The target is an antitoxin Xre/MbcA/ParS-like toxin-binding domain-containing protein from Dyella.

Target sequence: MRFQDVGTELAQINALRDDVMERAFVSLEQRHGTLAAMLVQSLGDRQRAVRWMCRHQNAFGGRTAYELISGGEEDAVWDEIALMGDVPVAARLNSVRMAY

Starting minibinder: SGKQEKKLKKAYKELAALAKVVAKKYKKSKSPKKRLRYAVIYGQLQRKLAKILKVLAKGEPARILRKVVKFMRIFRARVLKAIS

Modelled complex:
């Protein structure tokens, strides 16, 4: 491999990975729409949910959430999502209002 | 219809009541740190209430409703601990 090609080849691999991750999440939204919506709400950001579904996690024995779902263990994914529900406060003082 | 839909409606009422409690704590608190905490938790509660209404309107099967009910009960318990 020529050193001048390393950056270009890594960018191509990353683009393919991002495409797979996005297509998988679109499929999740279509097949498991409420799970996907609860995950996005729990993480506060759709892109974080896209990445979270693809991460190898200790809570899943090193598997991804997609691997659990395909293996019939969707309940374990739901349980993990529920444990991530909000509360810890890190918001800026002037970014949230109570009077509505 | 059914048992799980009734449980989700109950969860809605419980979280709505909790949102009122958090709003009162916010109004009575003089600590800027506590006011921020209550304001953020209130926003979380409002988003959960909106989500419950969307799930009820979508007409999800009982299996999915059961998962949402469990999620909301765990969240409620977490809020109660945080404001105690």
């Amino acid at each position: 491999m020529r050193f001048q090609d390393v950056g270009t080849e890594l960018a191509q691999i990353n683009a393919l990975r991002d495409d797979v991750m996005e297509r998988a999440f679109v499929s999740l939204e279509q097949r498991h729409g409420t799970l996907a919506a609860m995950l996005v709400q729990s993480l506060g950001d759709r892109q974080r949910a896209v990445r979270w579904m693809c991460r190898h996690q200790n809570a899943f024995g090193g598997r991804t959430a997609y691997e659990l779902i395909s293996g019939g263990e969707e309940d374990a994914v739901w349980d993990e999502i529920a444990l991530m529900g909000d509360v810890p406060v890190a918001a800026r003082l002037n970014s949230v209002r109570m009077a509505y | 219809s059914g048992k799980q839909e009734k449980k989700l409606k109950k969860a809605y009422k419980e979280l709505a009541a909790l949102a009122k409690v958090v709003a009162k704590k916010y109004k009575k608190s003089k600590s800027p740190k506590k006011r921020l905490r209550y304001a953020v938790i209130y926003g979380q509660l409002q988003r959960k209430l909106a989500k419950i209404l969307k799930v009820l309107a979508k007409g999800e099967p009982a299996r999915i409703l059961r998962k949402v009910v469990k999620f909301m009960r765990i969240f409620r318990a977490r809020v109660l601990k945080a404001i105690s």

All structures and binding outcomes here are computed predictions, and none comes from an experiment.

## Q44F

The binder's Gln44, in helix 2, rests against target Asp86 and hydrogen-bonds to the backbone of Val87. What does Q44F do?

Predicted binding is weaker, so the starting design remains the incumbent. The ring reaches target Pro88, Val89 and Arg92, but the hydrogen bond disappears, as does binder Arg47's salt bridge to target Asp86. The new packing probably cannot repay those polar losses.

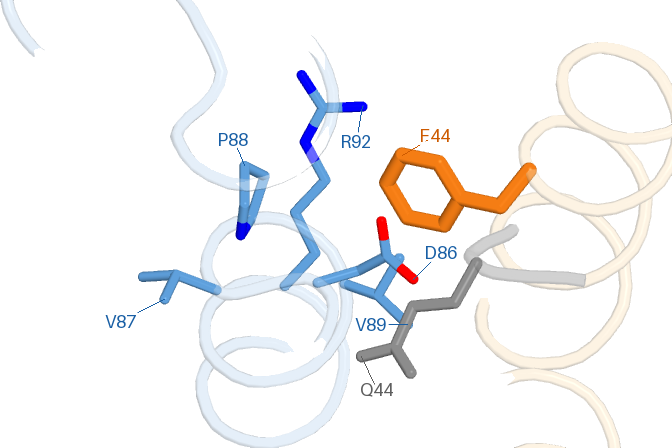
Q44F near target Asp86, Val87, Pro88, Val89 and Arg92, with the old side chain gray, the new one orange and target residues blue. Each close-up shows one of several predicted models, with close polar atoms joined by dashes; the text goes by what most predictions agree on, which may be fewer bonds.

## Y26F+K67M

Binder Tyr26, in helix 1, has no steady target contact, while Lys67, in helix 3, lies against target Trp78 and forms a salt bridge with Asp75. How does Y26F+K67M fare?

This mutant's predicted binding is far weaker, and it is dropped. The binder cannot be placed reliably on the target. Losing the salt bridge is a plausible cause, though the two mutations are not tested separately.

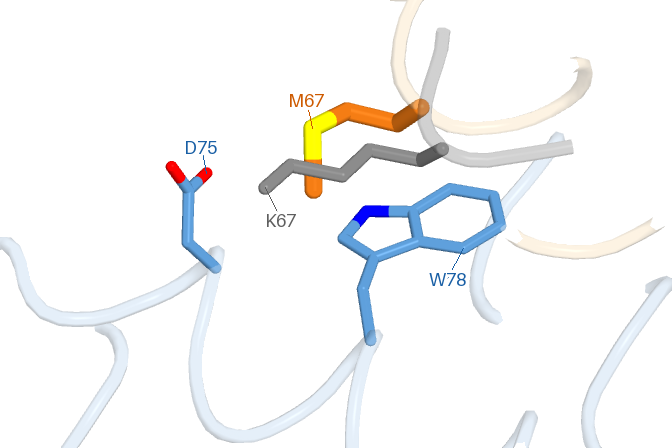
The K67M site with target Asp75 and Trp78.

## V68I

What happens when V68I enlarges binder Val68, a helix 3 residue touching target Trp78?

Predicted binding weakens, and valine stays. Isoleucine keeps that contact and adds target Thr34, but helix 2 loses its packing against target Val89. The extra bulk may shift how the binder sits.

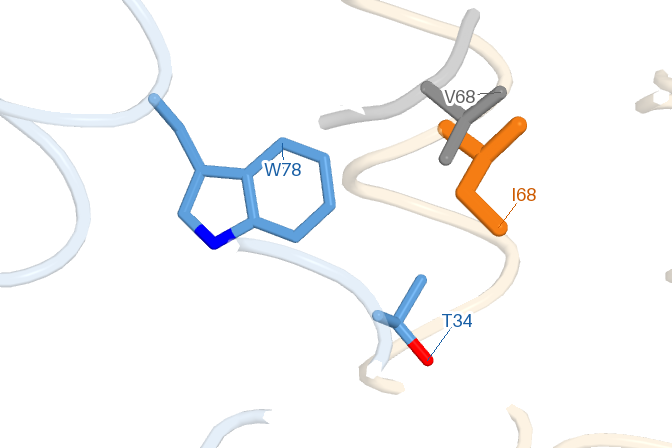
V68I beside target Thr34 and Trp78.

## K51Y

In helix 2, binder Lys51 lies across target Met38 and Gln41. What comes of K51Y?

The result is weaker predicted binding, and the incumbent stands. Tyrosine keeps both contacts, adds target Ala37 and hydrogen-bonds to the backbone of Thr34, while binder Arg47 loses its backbone hydrogen bond to target Gln41. Accommodating the hydroxyl may pull the helix from a better position.

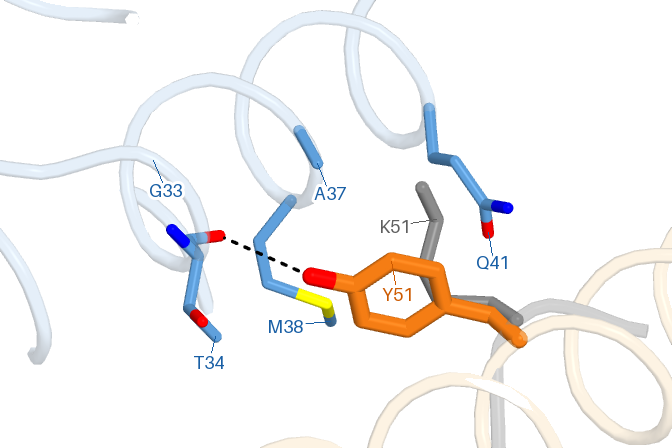
K51Y among target Thr34, Ala37, Met38 and Gln41.

## F71Y

Binder Phe71, in helix 3, nestles among target Met38, Ile81 and Ala82. What does adding a hydroxyl through F71Y change?

Predicted binding is stronger, and this mutant becomes the incumbent. Tyrosine preserves the packing and adds a hydrogen bond to target Ser42. It likely helps by reaching a polar partner at the edge of a hydrophobic patch.

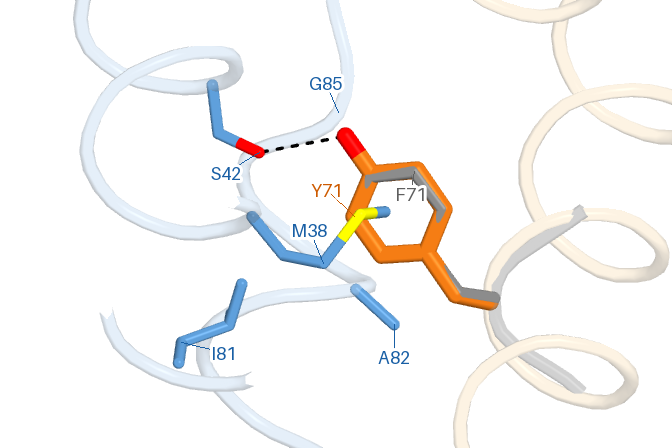
F71Y with target Met38, Ser42, Ile81 and Ala82.

## Y42E+K67H

In this incumbent, binder Tyr42 in helix 2 touches target Met98, and binder Lys67 still meets target Asp75 and Trp78. How does Y42E+K67H compare?

The pair strengthens predicted binding, and both mutations are carried forward. Binder Glu42 has no steady target contact, while His67 lies against both of lysine's partners and hydrogen-bonds to target Asp75. A polar ring may suit this acidic and aromatic site, but neither mutation can be credited alone.

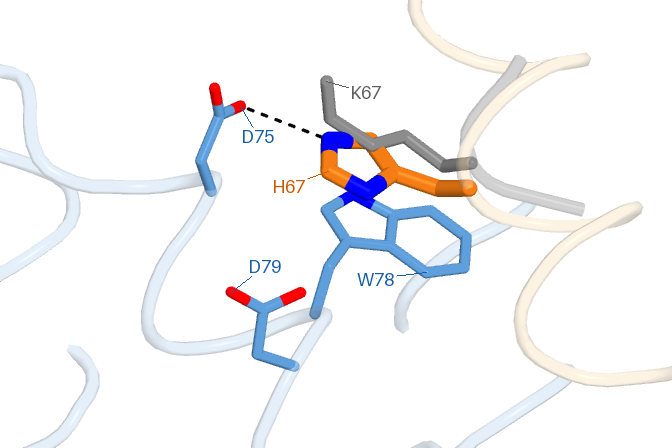
K67H near target Asp75, Trp78 and Asp79.

## K51F

Binder Lys51 still spans target Met38 and Gln41. What is the effect of K51F?

Stronger predicted binding makes this the new incumbent. Phenylalanine covers target Ala37, Met38 and Gln41. Binder Val68 switches from target Trp78 to Met38, and binder Arg78 gains a hydrogen bond to the backbone of target Ala82. The patch seems to suit a ring without a hydroxyl, although tyrosine's weaker showing comes from a different background.

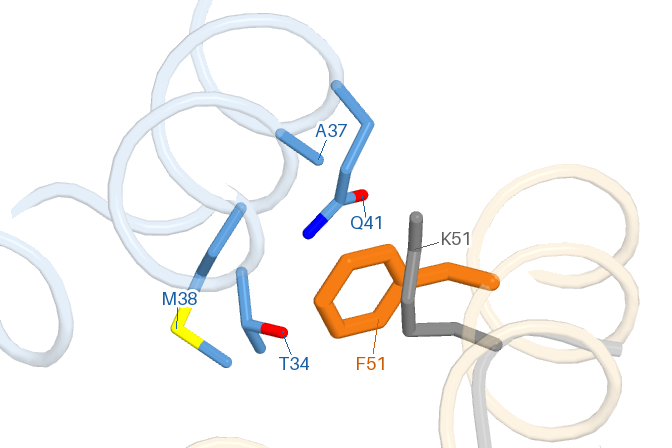
K51F facing target Ala37, Met38 and Gln41.

## R37L

Binder Arg37, in helix 2, leans on target Leu93. What follows from R37L?

Predicted binding is about the same, so arginine stays. Leucine only grazes target Leu93, suggesting that this contact contributes little.

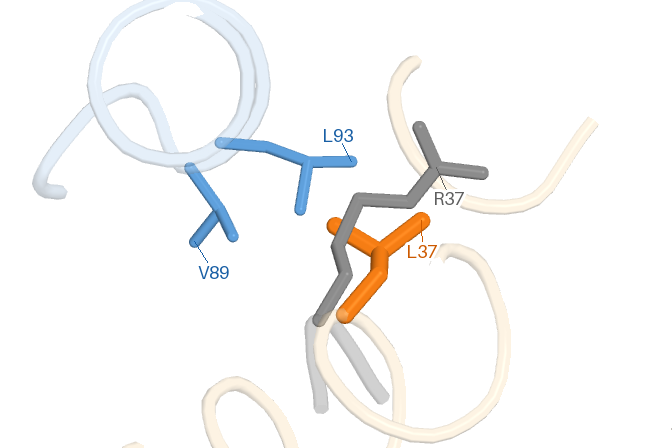
R37L with target Val89 and Leu93.

## K70R

How does K70R affect the binder, given that its Lys70, in helix 3, forms a salt bridge with target Asp79?

Predicted binding hardly moves, and the incumbent holds. Arginine makes the same bridge, so the two positive side chains appear interchangeable here.

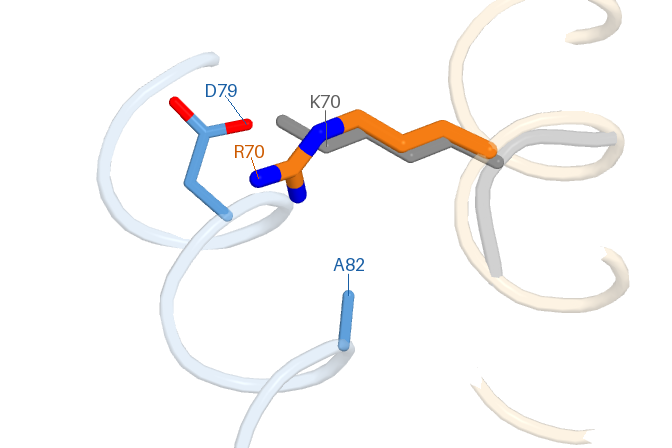
K70R beside target Asp79 and Ala82.

## L36Y+R47H

Along helix 2, binder Leu36 touches target Leu93, and binder Arg47 pairs with the charge of target Asp86. What does L36Y+R47H bring?

It leaves predicted binding roughly level and is not kept. Binder Tyr36 finds no steady partner, while His47 rests on target Gln41 and makes a backbone hydrogen bond to it. Binder Ile41 also meets target Val87, so gains may offset losses.

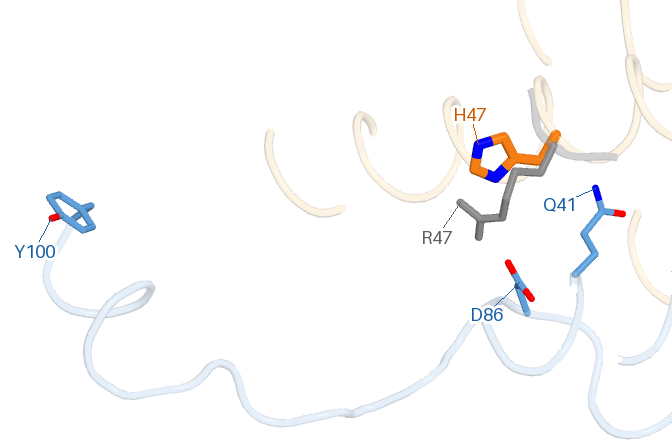
R47H with target Gln41, Asp86 and Tyr100.

## H67I

Binder His67 hydrogen-bonds to target Asp75 and lies against Trp78. What happens with H67I?

Predicted binding becomes far weaker, so histidine is retained. Isoleucine touches target Trp78 but offers Asp75 no partner, and binder Tyr71 loses contact with target Ile81 and Gly85. Together with the mutant containing K67M, this suggests that position 67 needs a hydrogen-bond donor.

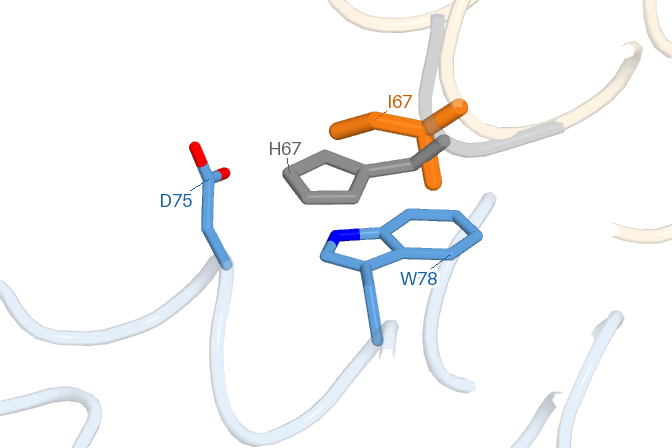
H67I next to target Asp75 and Trp78.

## F51M+F75N

Binder Phe51 covers target Ala37, Met38 and Gln41, while binder Phe75, in helix 3, touches target Val87. Where does F51M+F75N stand?

It is about even with the incumbent in predicted binding and is set aside. Methionine covers the same patch, as another hydrophobic side chain might be expected to. Asparagine merely brushes target Asp86, but binder Ile41 now meets target Val87, perhaps compensating.

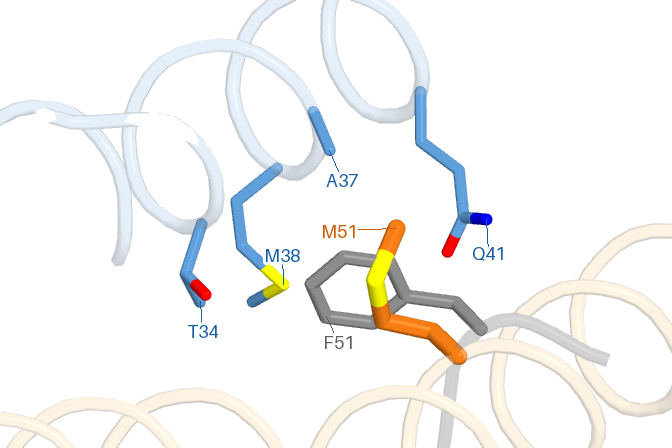
F51M among target Ala37, Met38 and Gln41.

## K33Q

Binder Lys33, in helix 2, only skims target Leu93. What does K33Q do?

There is no appreciable change in predicted binding, and lysine stays. Glutamine makes no lasting target contact, consistent with a peripheral position.

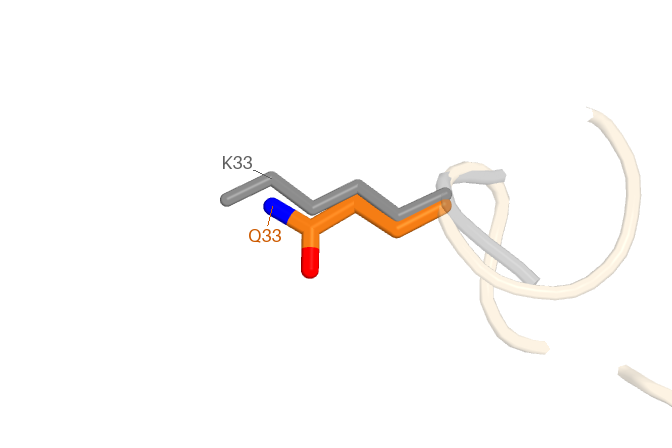
K33Q, with the old binder laid onto the new pose and no target residue close enough to draw.

## K70H

What happens when K70H replaces the binder lysine that bridges to target Asp79?

Predicted binding is much the same, and the incumbent remains. Histidine scarcely reaches target Asp79 and Ala82. The bridge thus looks dispensable, possibly because water competes for its charges.

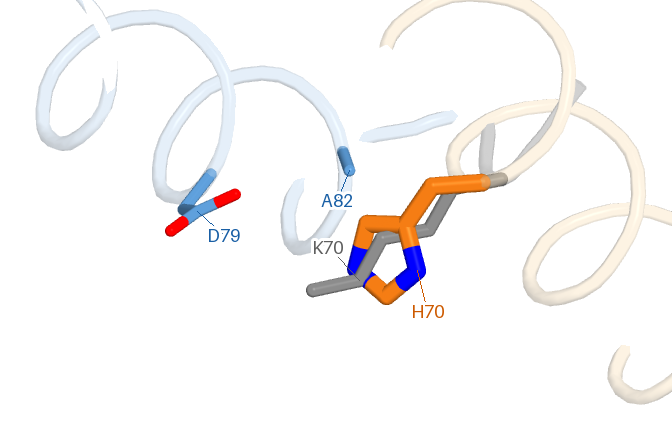
K70H near target Asp79 and Ala82.

## R47L+Y71L

Binder Arg47 bridges to target Asp86. Binder Tyr71 now hydrogen-bonds to target Gln41 and Ser42 while contacting Met38, Ile81, Ala82 and Gly85. How does R47L+Y71L turn out?

Predicted binding stays about level, and neither mutation is adopted. The bridge and tyrosine's hydrogen bonds go, but binder Leu47 makes a backbone hydrogen bond to target Gln41, and binder Leu71 fits against target Met38, Trp78, Ile81 and Ala82. Rearranged hydrophobic packing may make up for the polar losses.

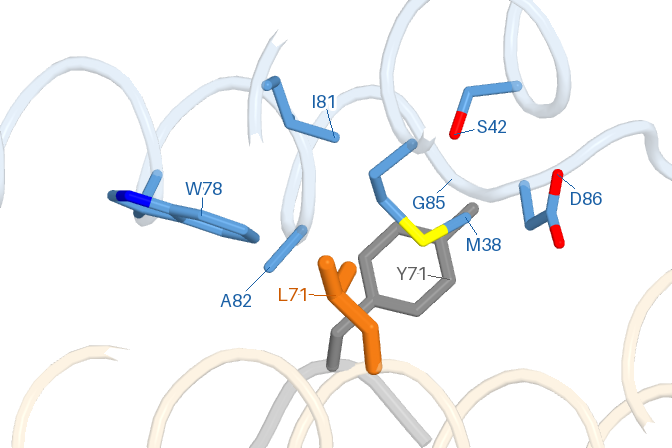
Y71L with target Met38, Ser42, Trp78, Ile81 and Ala82.

## K58R+I64Y

Binder Lys58, in helix 2, grazes target Gly33 and Thr34, while binder Ile64, in helix 3, sits against target Thr34 and Trp78. What does K58R+I64Y yield?

Predicted binding is weaker, and the pair is discarded. Arginine hydrogen-bonds to target Thr34, whereas tyrosine leaves that residue and lies against target Glu74 and Trp78. The ring may be too bulky, but the contacts give no clear explanation or single culprit.

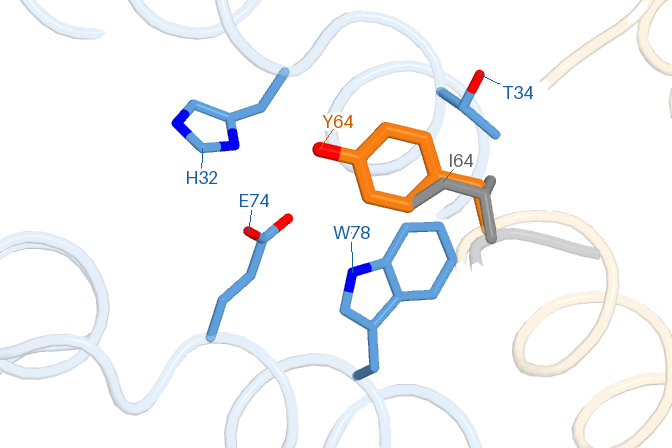
I64Y near target Thr34, Glu74 and Trp78.

## V55T

Binder Val55, in helix 2, makes only glancing contact with target Thr34. How does V55T compare?

Predicted binding is essentially unchanged, so valine is kept. Threonine is similarly sized and just as marginal. Binder Phe51 and Lys58 gain contacts with target Thr34, to no evident benefit.

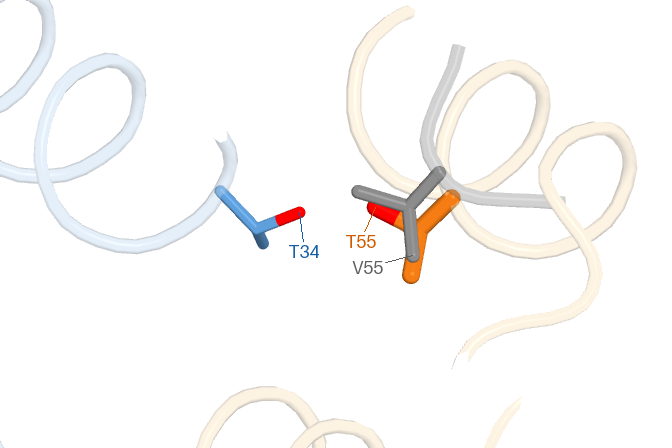
V55T beside target Thr34.

## K58S

What if K58S shortens binder Lys58, which just reaches target Gly33 and Thr34?

The mutant roughly matches the incumbent in predicted binding and does not replace it. Serine has no steady target contact, so the lysine probably adds little.

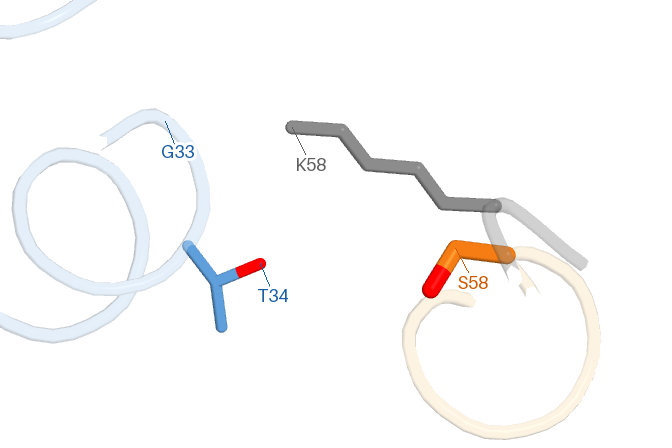
K58S with target Gly33 and Thr34.

## The best design and what it teaches

The overall best carries Y42E+K51F+K67H+F71Y. Its interface is modelled with confidence, and its predicted binding is far stronger than the starting design's.

Final sequence: SGKQEKKLKKAYKELAALAKVVAKKYKKSKSPKKRLRYAVIEGQLQRKLAFILKVLAKGEPARILRHVVKYMRIFRARVLKAIS

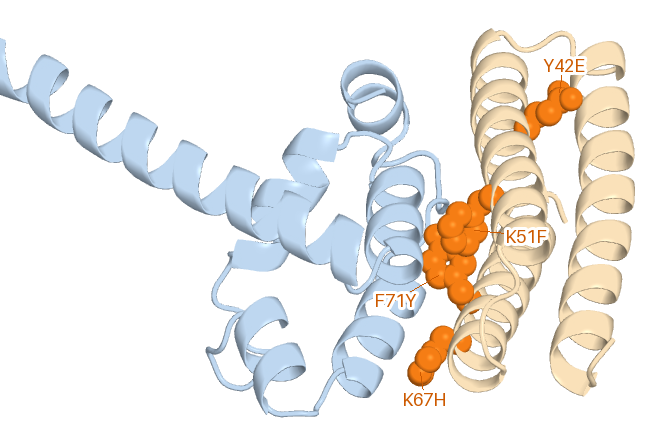
The whole final complex, with the target pale blue, the binder pale orange and side chains that differ from the start as orange spheres.

The predictions favor a hydrophobic center bordered by well-placed polar groups, supplied by binder helices 2 and 3. Position 51 suits phenylalanine over target Ala37 and Met38. Position 71 prefers tyrosine to phenylalanine, combining packing with a hydrogen bond to target Ser42. Methionine at 51 and leucine at 71 are each tolerated within a double mutant.

Around that center, the predictions favor a donor such as histidine at binder position 67, facing target Asp75, and glutamine at 44, reaching the backbone of target Val87. Binder Arg78 also hydrogen-bonds to the target's backbone, though its importance is untested. Binder positions 33, 37, 55, 58 and 70 each accept a substitution with little predicted effect.

Above all, the predictions argue against a nonpolar side chain at binder position 67. They also disfavor phenylalanine at 44, tyrosine at 51 in the starting background, and extra bulk at 68 and possibly 64, near target Trp78.